# Designing a minibinder against a bacterial DUF1566 protein

Our target was a DUF1566 domain-containing protein from bacteria.

Target sequence: MKKQKCVSLLGILLLSSSLVHAKECSKNVELTAPDSRYELLGGGKEVRDKKTGLIWQRCSLGQAWDGKTCANSTISYTWEEALKESKALGNGYRLPNIRELLTLVEYACRDTAINETYFPRTSYSFYWSSSPVGQSENSASAYYVYFEVGSSGTNPMWSKNKVRAVRTEN

Starting binder: MKKEKLKINYDDLILAEDATEAEKIYRKQIKRLPPPDLKSEEDRKWILDIFRRMAQEIYILWGFSKEEKKKMLEAVEEVLKQ

Predicted starting complex, target first:
Amino acid sequence: MKKQKCVSLLGILLLSSSLVHAKECSKNVELTAPDSRYELLGGGKEVRDKKTGLIWQRCSLGQAWDGKTCANSTISYTWEEALKESKALGNGYRLPNIRELLTLVEYACRDTAINETYFPRTSYSFYWSSSPVGQSENSASAYYVYFEVGSSGTNPMWSKNKVRAVRTEN
Amino acid sequence: MKKEKLKINYDDLILAEDATEAEKIYRKQIKRLPPPDLKSEEDRKWILDIFRRMAQEIYILWGFSKEEKKKMLEAVEEVLKQ
């Protein structure tokens, strides 16, 4: 069920909904994460961000680059699992801190707020950062980025969120 | 008939070395408002939302007070009202 465009003029169409993935970009704002910002590495499995020098896994954890897209489903992790699983990739990969993760946001767009050419099939969901909410001894929360709209927030560390790993350039 | 789009230096903001530089970058962004031909209320709200998110990130990253965050948002709202 993919095409639910428009109500007929005869009445309000009850949506036999597919969820249509419809990226929207502001007409008034220059793209902040244009294609020209990125470079593919590792046979298309890694993405260099030329502005920051950071190197990202192209696919969210749980997916695999198949030569054309990030295939399979994303996996959700608790915060502790996200830290461990990112590091387990090896080659210096880790969970990004909140500042690094925010550099992926395409601020001119939503649904999703990321460059989908370079990061295809990024989940609409929350992505963990390695940054805990830092000032309270009772804090058991960490920061995330919500790529549907490109905003940050906090979740309890026992929540399960998505992961995109990062490494620094050697 | 050239239409100038708003250029956002967001990465410079979140990667700034200190709060003074971050605030300076944010205020420079406000000086670029409004883009020409901003007519739609929906487009205004979208730009305001972008700046709300930037102010929220400055608040989170640099520990600005709620009063400072409020002033940052009010400055943008004033410029966008025309």

Every structure and every change in binding described here was predicted by computer, and none was measured.

## 1. Glu57→Asn + Ala75→Glu

We began in the binder's third helix, where Glu57 rested against target Leu102 and hydrogen-bonded to target Ser152. Ala75, in the fourth helix, had no lasting contact with the target.

The candidate was favored by the calculation and became the current lead. Asn57 kept both interactions and added hydrogen bonds to the target's Tyr107 and the backbone of Gly150 and Ser152, while Glu75 stayed off the interface. An amide can both donate and accept hydrogen bonds, which may have suited this site, though neither mutation was tried alone.

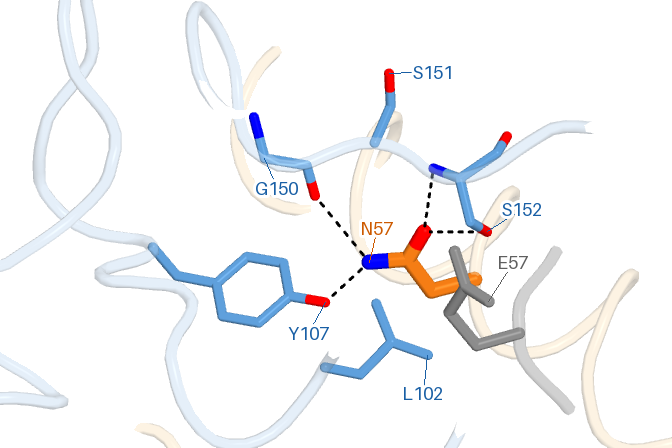
Glu57→Asn, with the old side chain gray, the new one orange, and target Leu102, Tyr107, Gly150, Ser151 and Ser152 blue. Only one of the repeated predictions is pictured each time, with dashes for its possible hydrogen bonds; the text goes by what most predictions agree on, which may be fewer bonds.

## 2. Leu6→Ala + Tyr10→His + Ala16→Arg + Trp46→Phe

Binder Leu6 paired its backbone with target Asn28 and Glu30 and touched Val29 between them. Tyr10 hydrogen-bonded to target Tyr107, as did Ala16's backbone to target Arg99. Trp46 covered target Glu24, Cys25, Ser26, Cys109 and Arg110.

This combination came out far behind in the prediction. The binder shifted, and its positions 5, 6, 10 and 16 disengaged, although Phe46 kept most of its partners. Losing that N-terminal hold was the likely problem.

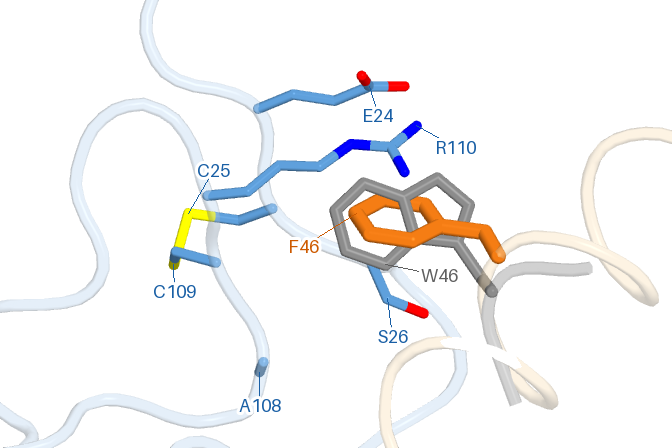
Trp46→Phe beside target Glu24, Cys25, Ser26 and Arg110.

## 3. Lys3→Ser + Leu6→Lys

Binder Lys3 had no regular partner, whereas Leu6 lay along target Asn28, Val29 and Glu30.

The calculation strongly disfavored the pair. Neither new residue held the target, and the backbone pairing vanished. Why would a side chain matter to backbone bonds? Leucine's nonpolar contact probably kept the loop in position, a job for which alanine was too small and lysine too polar.

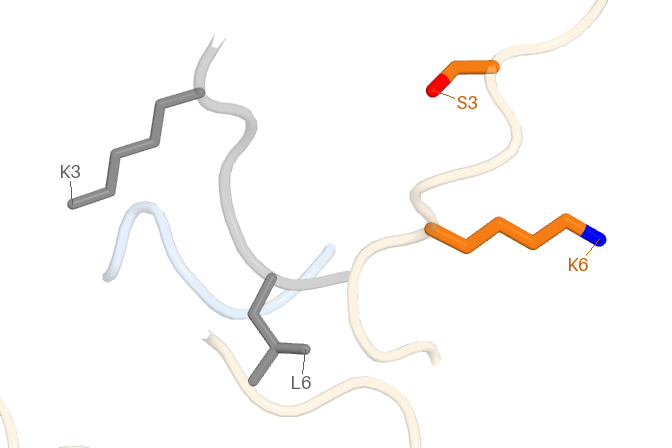
Lys3→Ser + Leu6→Lys, with the old binder laid onto the new pose.

## 4. Asp11→Leu + Ile25→Val

In the binder's first helix, Asp11 formed a salt bridge with target Arg37 and touched target Lys51. Ile25, in the second helix, lay outside the interface.

The candidate came out ahead in the prediction, and both mutations were kept. Leu11 nestled against target Arg37, Lys51 and Thr103, while Val25 remained uninvolved. Arginine and lysine carry their charges on long hydrocarbon stems, and covering these may have repaid the lost salt bridge.

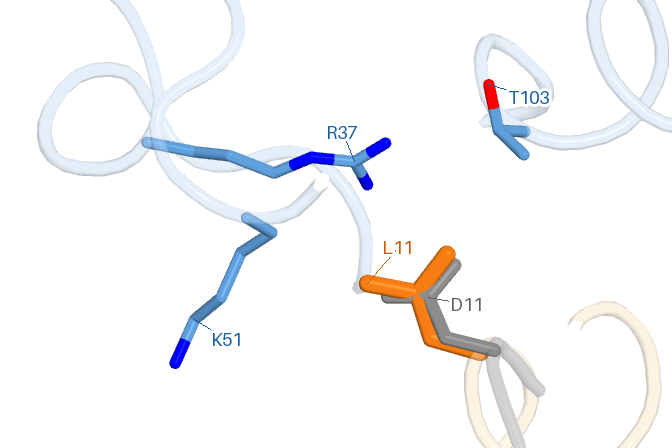
Asp11→Leu among target Arg37, Lys51 and Thr103.

## 5. Lys5→Arg + Ile14→Ser + Ile60→Phe + Trp62→Tyr

Binder Lys5 ran along target Asn28 to Glu30, and Ile14 met target Arg99 and Leu102. Ile60 sat on target Tyr143, Ser152 and Gly153, while Trp62 grazed target Arg99.

Together, these mutations were disfavored. Three new residues kept their old partners, with Phe60 adding a backbone hydrogen bond to target Tyr143, but Ser14 reached only target Leu102. A small polar residue may have left that surface poorly covered.

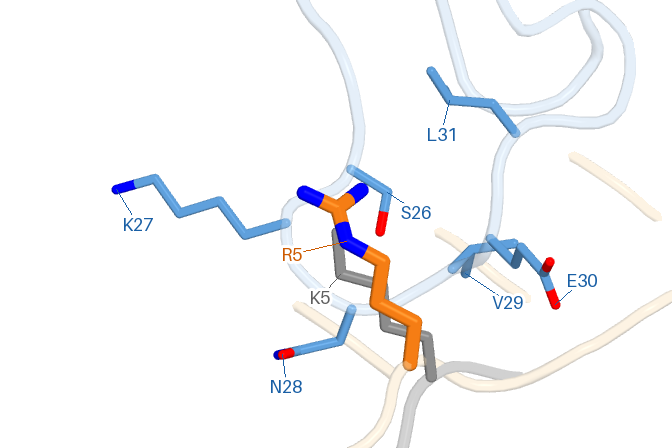
Lys5→Arg along target Asn28, Val29 and Glu30.

## 6. Tyr10→Thr + Trp46→Phe

Binder Tyr10 leaned on target Thr32 and Tyr107 and hydrogen-bonded to the target's Arg37 and Thr103 backbone. Trp46 spanned two target stretches, Glu24 to Ser26 and Ala108 to Arg110.

The prediction put this candidate ahead, making it the current lead. Thr10 kept the packing without the hydrogen bonds, and Phe46 still covered target Glu24 to Ser26 and Arg110. Binder Ile8 and Pro35 now reached target Val29 and Asn28, respectively, so the smaller side chains may have let the binder's loops settle closer.

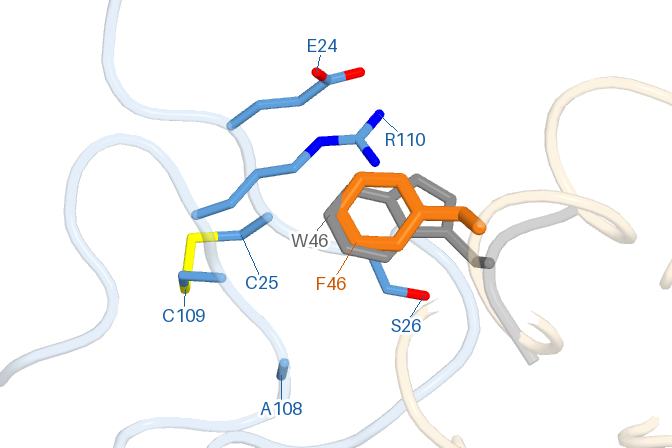
Trp46→Phe with target Glu24 to Ser26 and Ala108 to Arg110.

## 7. Ile8→Leu + Gln56→Gly

Binder Ile8 touched target Val29, and Gln56 hydrogen-bonded to the backbone of target Ser152.

The calculation found them about level with their replacements, so the current lead stayed. Leu8 made the same contact, while Gly56 merely brushed target Ser152. That hydrogen bond apparently contributed little, unless the two mutations offset each other.

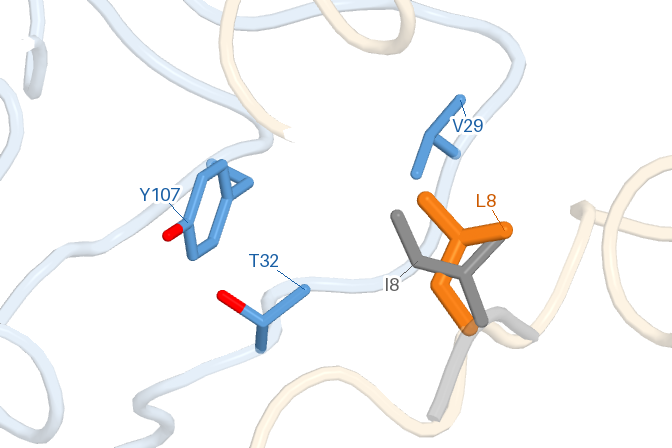
Ile8→Leu near target Val29, Thr32 and Tyr107.

## 8. Lys7→Arg + Pro35→Ser + Glu42→His + Arg53→Tyr

Binder Lys7 touched target Glu30, Pro35 touched target Asn28, and Glu42 sat near the like-charged target Glu24. Arg53 hydrogen-bonded to the target backbone at Tyr107, Cys109 and Val149.

This set came out behind. Arg7 gained a salt bridge to target Glu30 and His42 a hydrogen bond to target Glu24, but Ser35 lost contact, and Tyr53 only rested on target Val149 and Ser151. The losses presumably outweighed the gains, though no single mutation could be blamed.

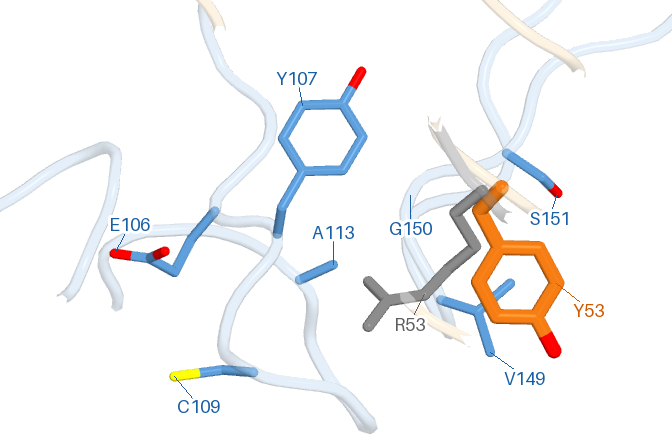
Arg53→Tyr beside target Tyr107, Cys109, Val149 and Ser151.

## 9. Lys5→Leu + Leu6→Gln + Ile8→Met + Ile50→Phe

Binder Lys5, Leu6 and Ile8 lined the target's Asn28 to Glu30 loop, and Ile50 touched target Val29 and Tyr107.

The candidate was disfavored by the calculation. Phe50 kept both partners, but Leu5 and Gln6 came away, and Met8 took over the backbone pairing. The binder's loop seemed to have slipped by two residues, again suggesting that Leu6 set its alignment.

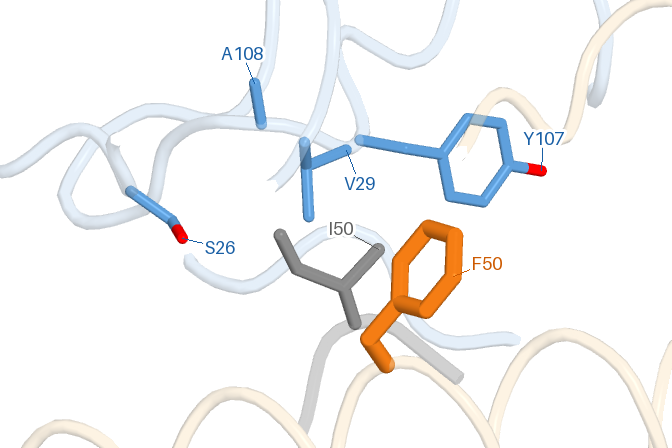
Ile50→Phe near target Ser26, Val29, Tyr107 and Ala108.

## 10. Leu15→Glu + Leu38→Trp

Both binder leucines sat at the rim, Leu15 skimming target Arg99 and Thr103, and Leu38 skimming target Asn28.

In the prediction, the pair fell behind. Trp38 made fuller contact with target Asn28, but Glu15 found no steady partner, even with arginine nearby. The contacts did not clearly explain this result.

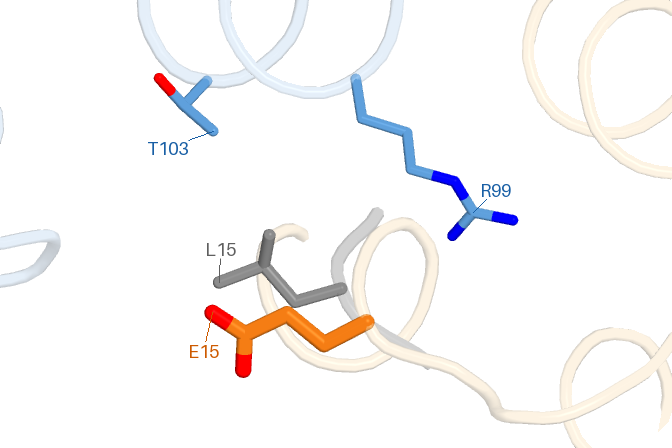
Leu15→Glu with target Arg99 and Thr103.

## 11. Leu38→Ser + Phe46→Asn + Asp49→Glu + Ile60→Phe

Binder Leu38 just reached target Asn28, and Phe46 covered target Glu24 to Ser26 and Arg110. Asp49 formed a salt bridge with that arginine, and Ile60 met target Tyr143 and Ser152.

The calculation disfavored this combination. Ser38 and Glu49 lost touch with the target, Asn46 offered only a hydrogen bond to target Ser26, and Phe60 added target Gly153. Giving up both the ring and the salt bridge at target Arg110 may have been the cost.

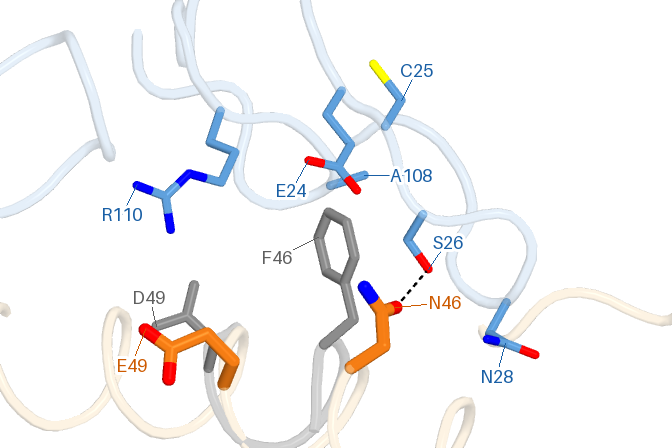
Phe46→Asn + Asp49→Glu near target Glu24, Ser26 and Arg110.

## 12. Lys5→Arg + Ile47→Gln

Binder Lys5 lay along target Asn28 to Glu30, and Ile47 touched target Asn28 from the third helix.

The candidate came out far behind the current lead. Yet Arg5 kept its partners and added a hydrogen bond to the backbone of target Lys27, while Gln47 moved to target Val29. Nothing in these contacts accounted for so large a drop.

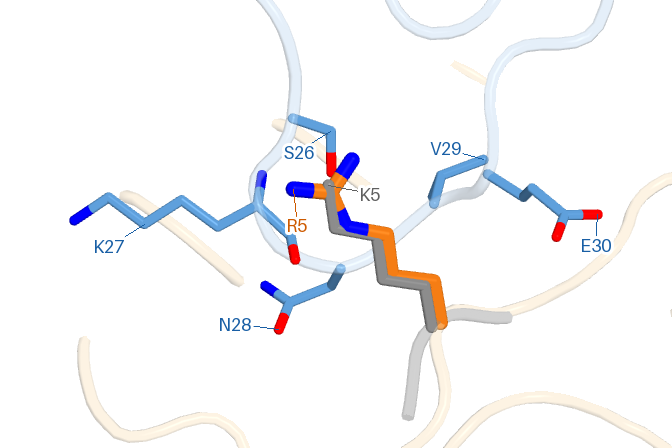
Lys5→Arg beside target Lys27, Asn28, Val29 and Glu30.

## 13. Leu6→Val + Ile14→Val + Ala16→Pro + Arg53→Tyr

Binder Leu6 paired with target Asn28 and Glu30, the backbones of Ile14 and Ala16 bonded to target Arg99, and Arg53 held the target backbone at Tyr107, Cys109 and Val149.

These mutations were strongly disfavored. The binder could not be placed reliably, leaving us no new contacts to read. Valine and proline both restrict backbone shape and might have disturbed the loops, but that remained a guess.

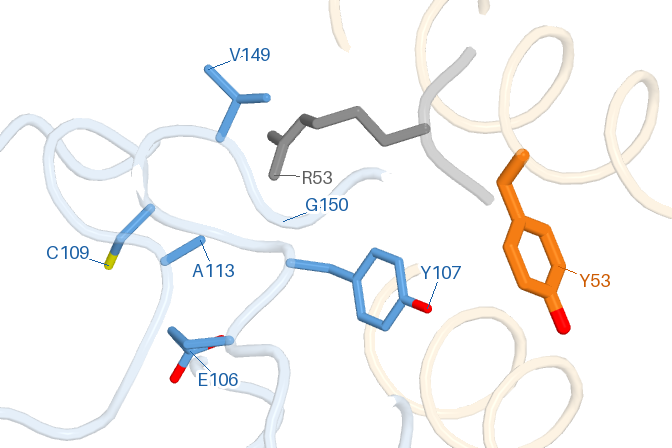
Arg53→Tyr near target Tyr107, Cys109 and Val149, with the variant laid onto the earlier design's pose.

## 14. Phe46→Gln + Met54→Ile

Binder Phe46 lay over target Glu24 to Ser26 and Arg110, and Met54 touched target Tyr107.

The prediction was essentially a tie, and the current lead was retained. Ile54 kept its partner, while Gln46 only grazed target Ser26 and Lys27. The ring therefore looked dispensable, which cast more suspicion on the other mutations in candidate 11.

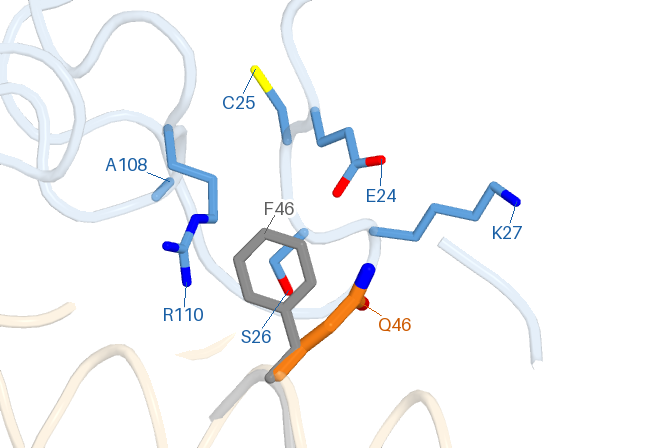
Phe46→Gln near target Glu24, Ser26, Lys27 and Arg110.

## 15. Ile8→Leu + Arg53→Ile + Trp62→Tyr + Val76→Ala

Binder Ile8 touched target Val29, and Arg53 leaned on target Tyr107 and Val149 while hydrogen-bonding to the backbone there. Neither Trp62 nor Val76 had a steady partner on the target.

This candidate was favored and took over as the current lead. Ile53 fitted against target Tyr107, Val149 and Ser151, and Tyr62 both touched and hydrogen-bonded to target Arg99, which released binder Ala16. Leu8 kept its contact, and Ala76 made none. Nonpolar packing and the tyrosine's bond may together have outweighed the lost hydrogen bonds, but the credit could not be divided.

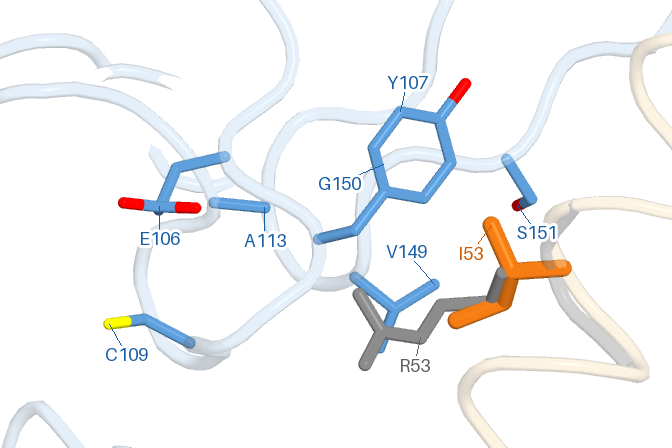
Arg53→Ile beside target Tyr107, Val149 and Ser151.

## What this target wants from a binder

Candidate 15 was the best overall. It also carried the mutations of candidates 1, 4 and 6, and came out far ahead of the starting binder, with a confidently predicted interface.

Final binder: MKKEKLKLNTLDLILAEDATEAEKVYRKQIKRLPPPDLKSEEDRKFILDIFRIMAQNIYILYGFSKEEKKKMLEEAEEVLKQ

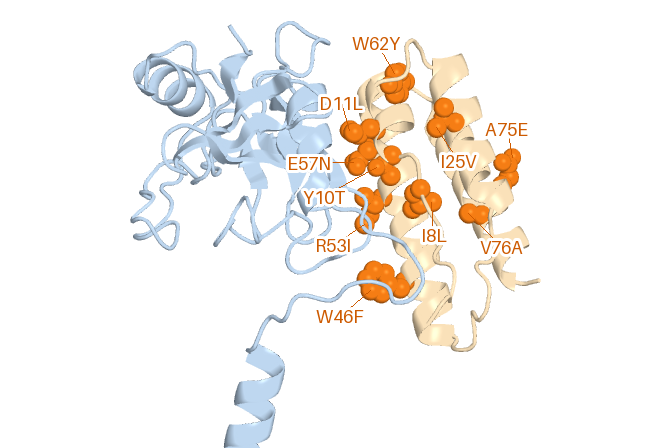
The final complex, with the target pale blue, the binder pale orange and the side chains that differ from the start as orange spheres.

So what did the predictions favor? First, they favored a binder loop paired backbone to backbone with target Asn28 and Glu30, with Leu6 against target Val29. Every candidate that replaced Leu6 or its neighbor Lys5 fell behind, although always with other mutations present.

Second, they favored compact, uncharged side chains around target Tyr107: the binder's Thr10, Ile50 and Ile53 for packing, and Asn57 for hydrogen bonds. Even the target's basic residues accepted uncharged partners, with binder Leu11 at target Arg37 and Lys51, and binder Ile14, Leu61 and Tyr62 around target Arg99.

Binder positions 8, 46, 54 and 56 appeared more tolerant. The predictions disfavored combinations that put polar residues in place of binder Ile14, Leu15 or Ile47, put tyrosine at position 53 or phenylalanine at 60, or broke the salt bridge from Asp49 to target Arg110. Several of these added hydrogen bonds, so a new bond alone was no sign of better predicted binding.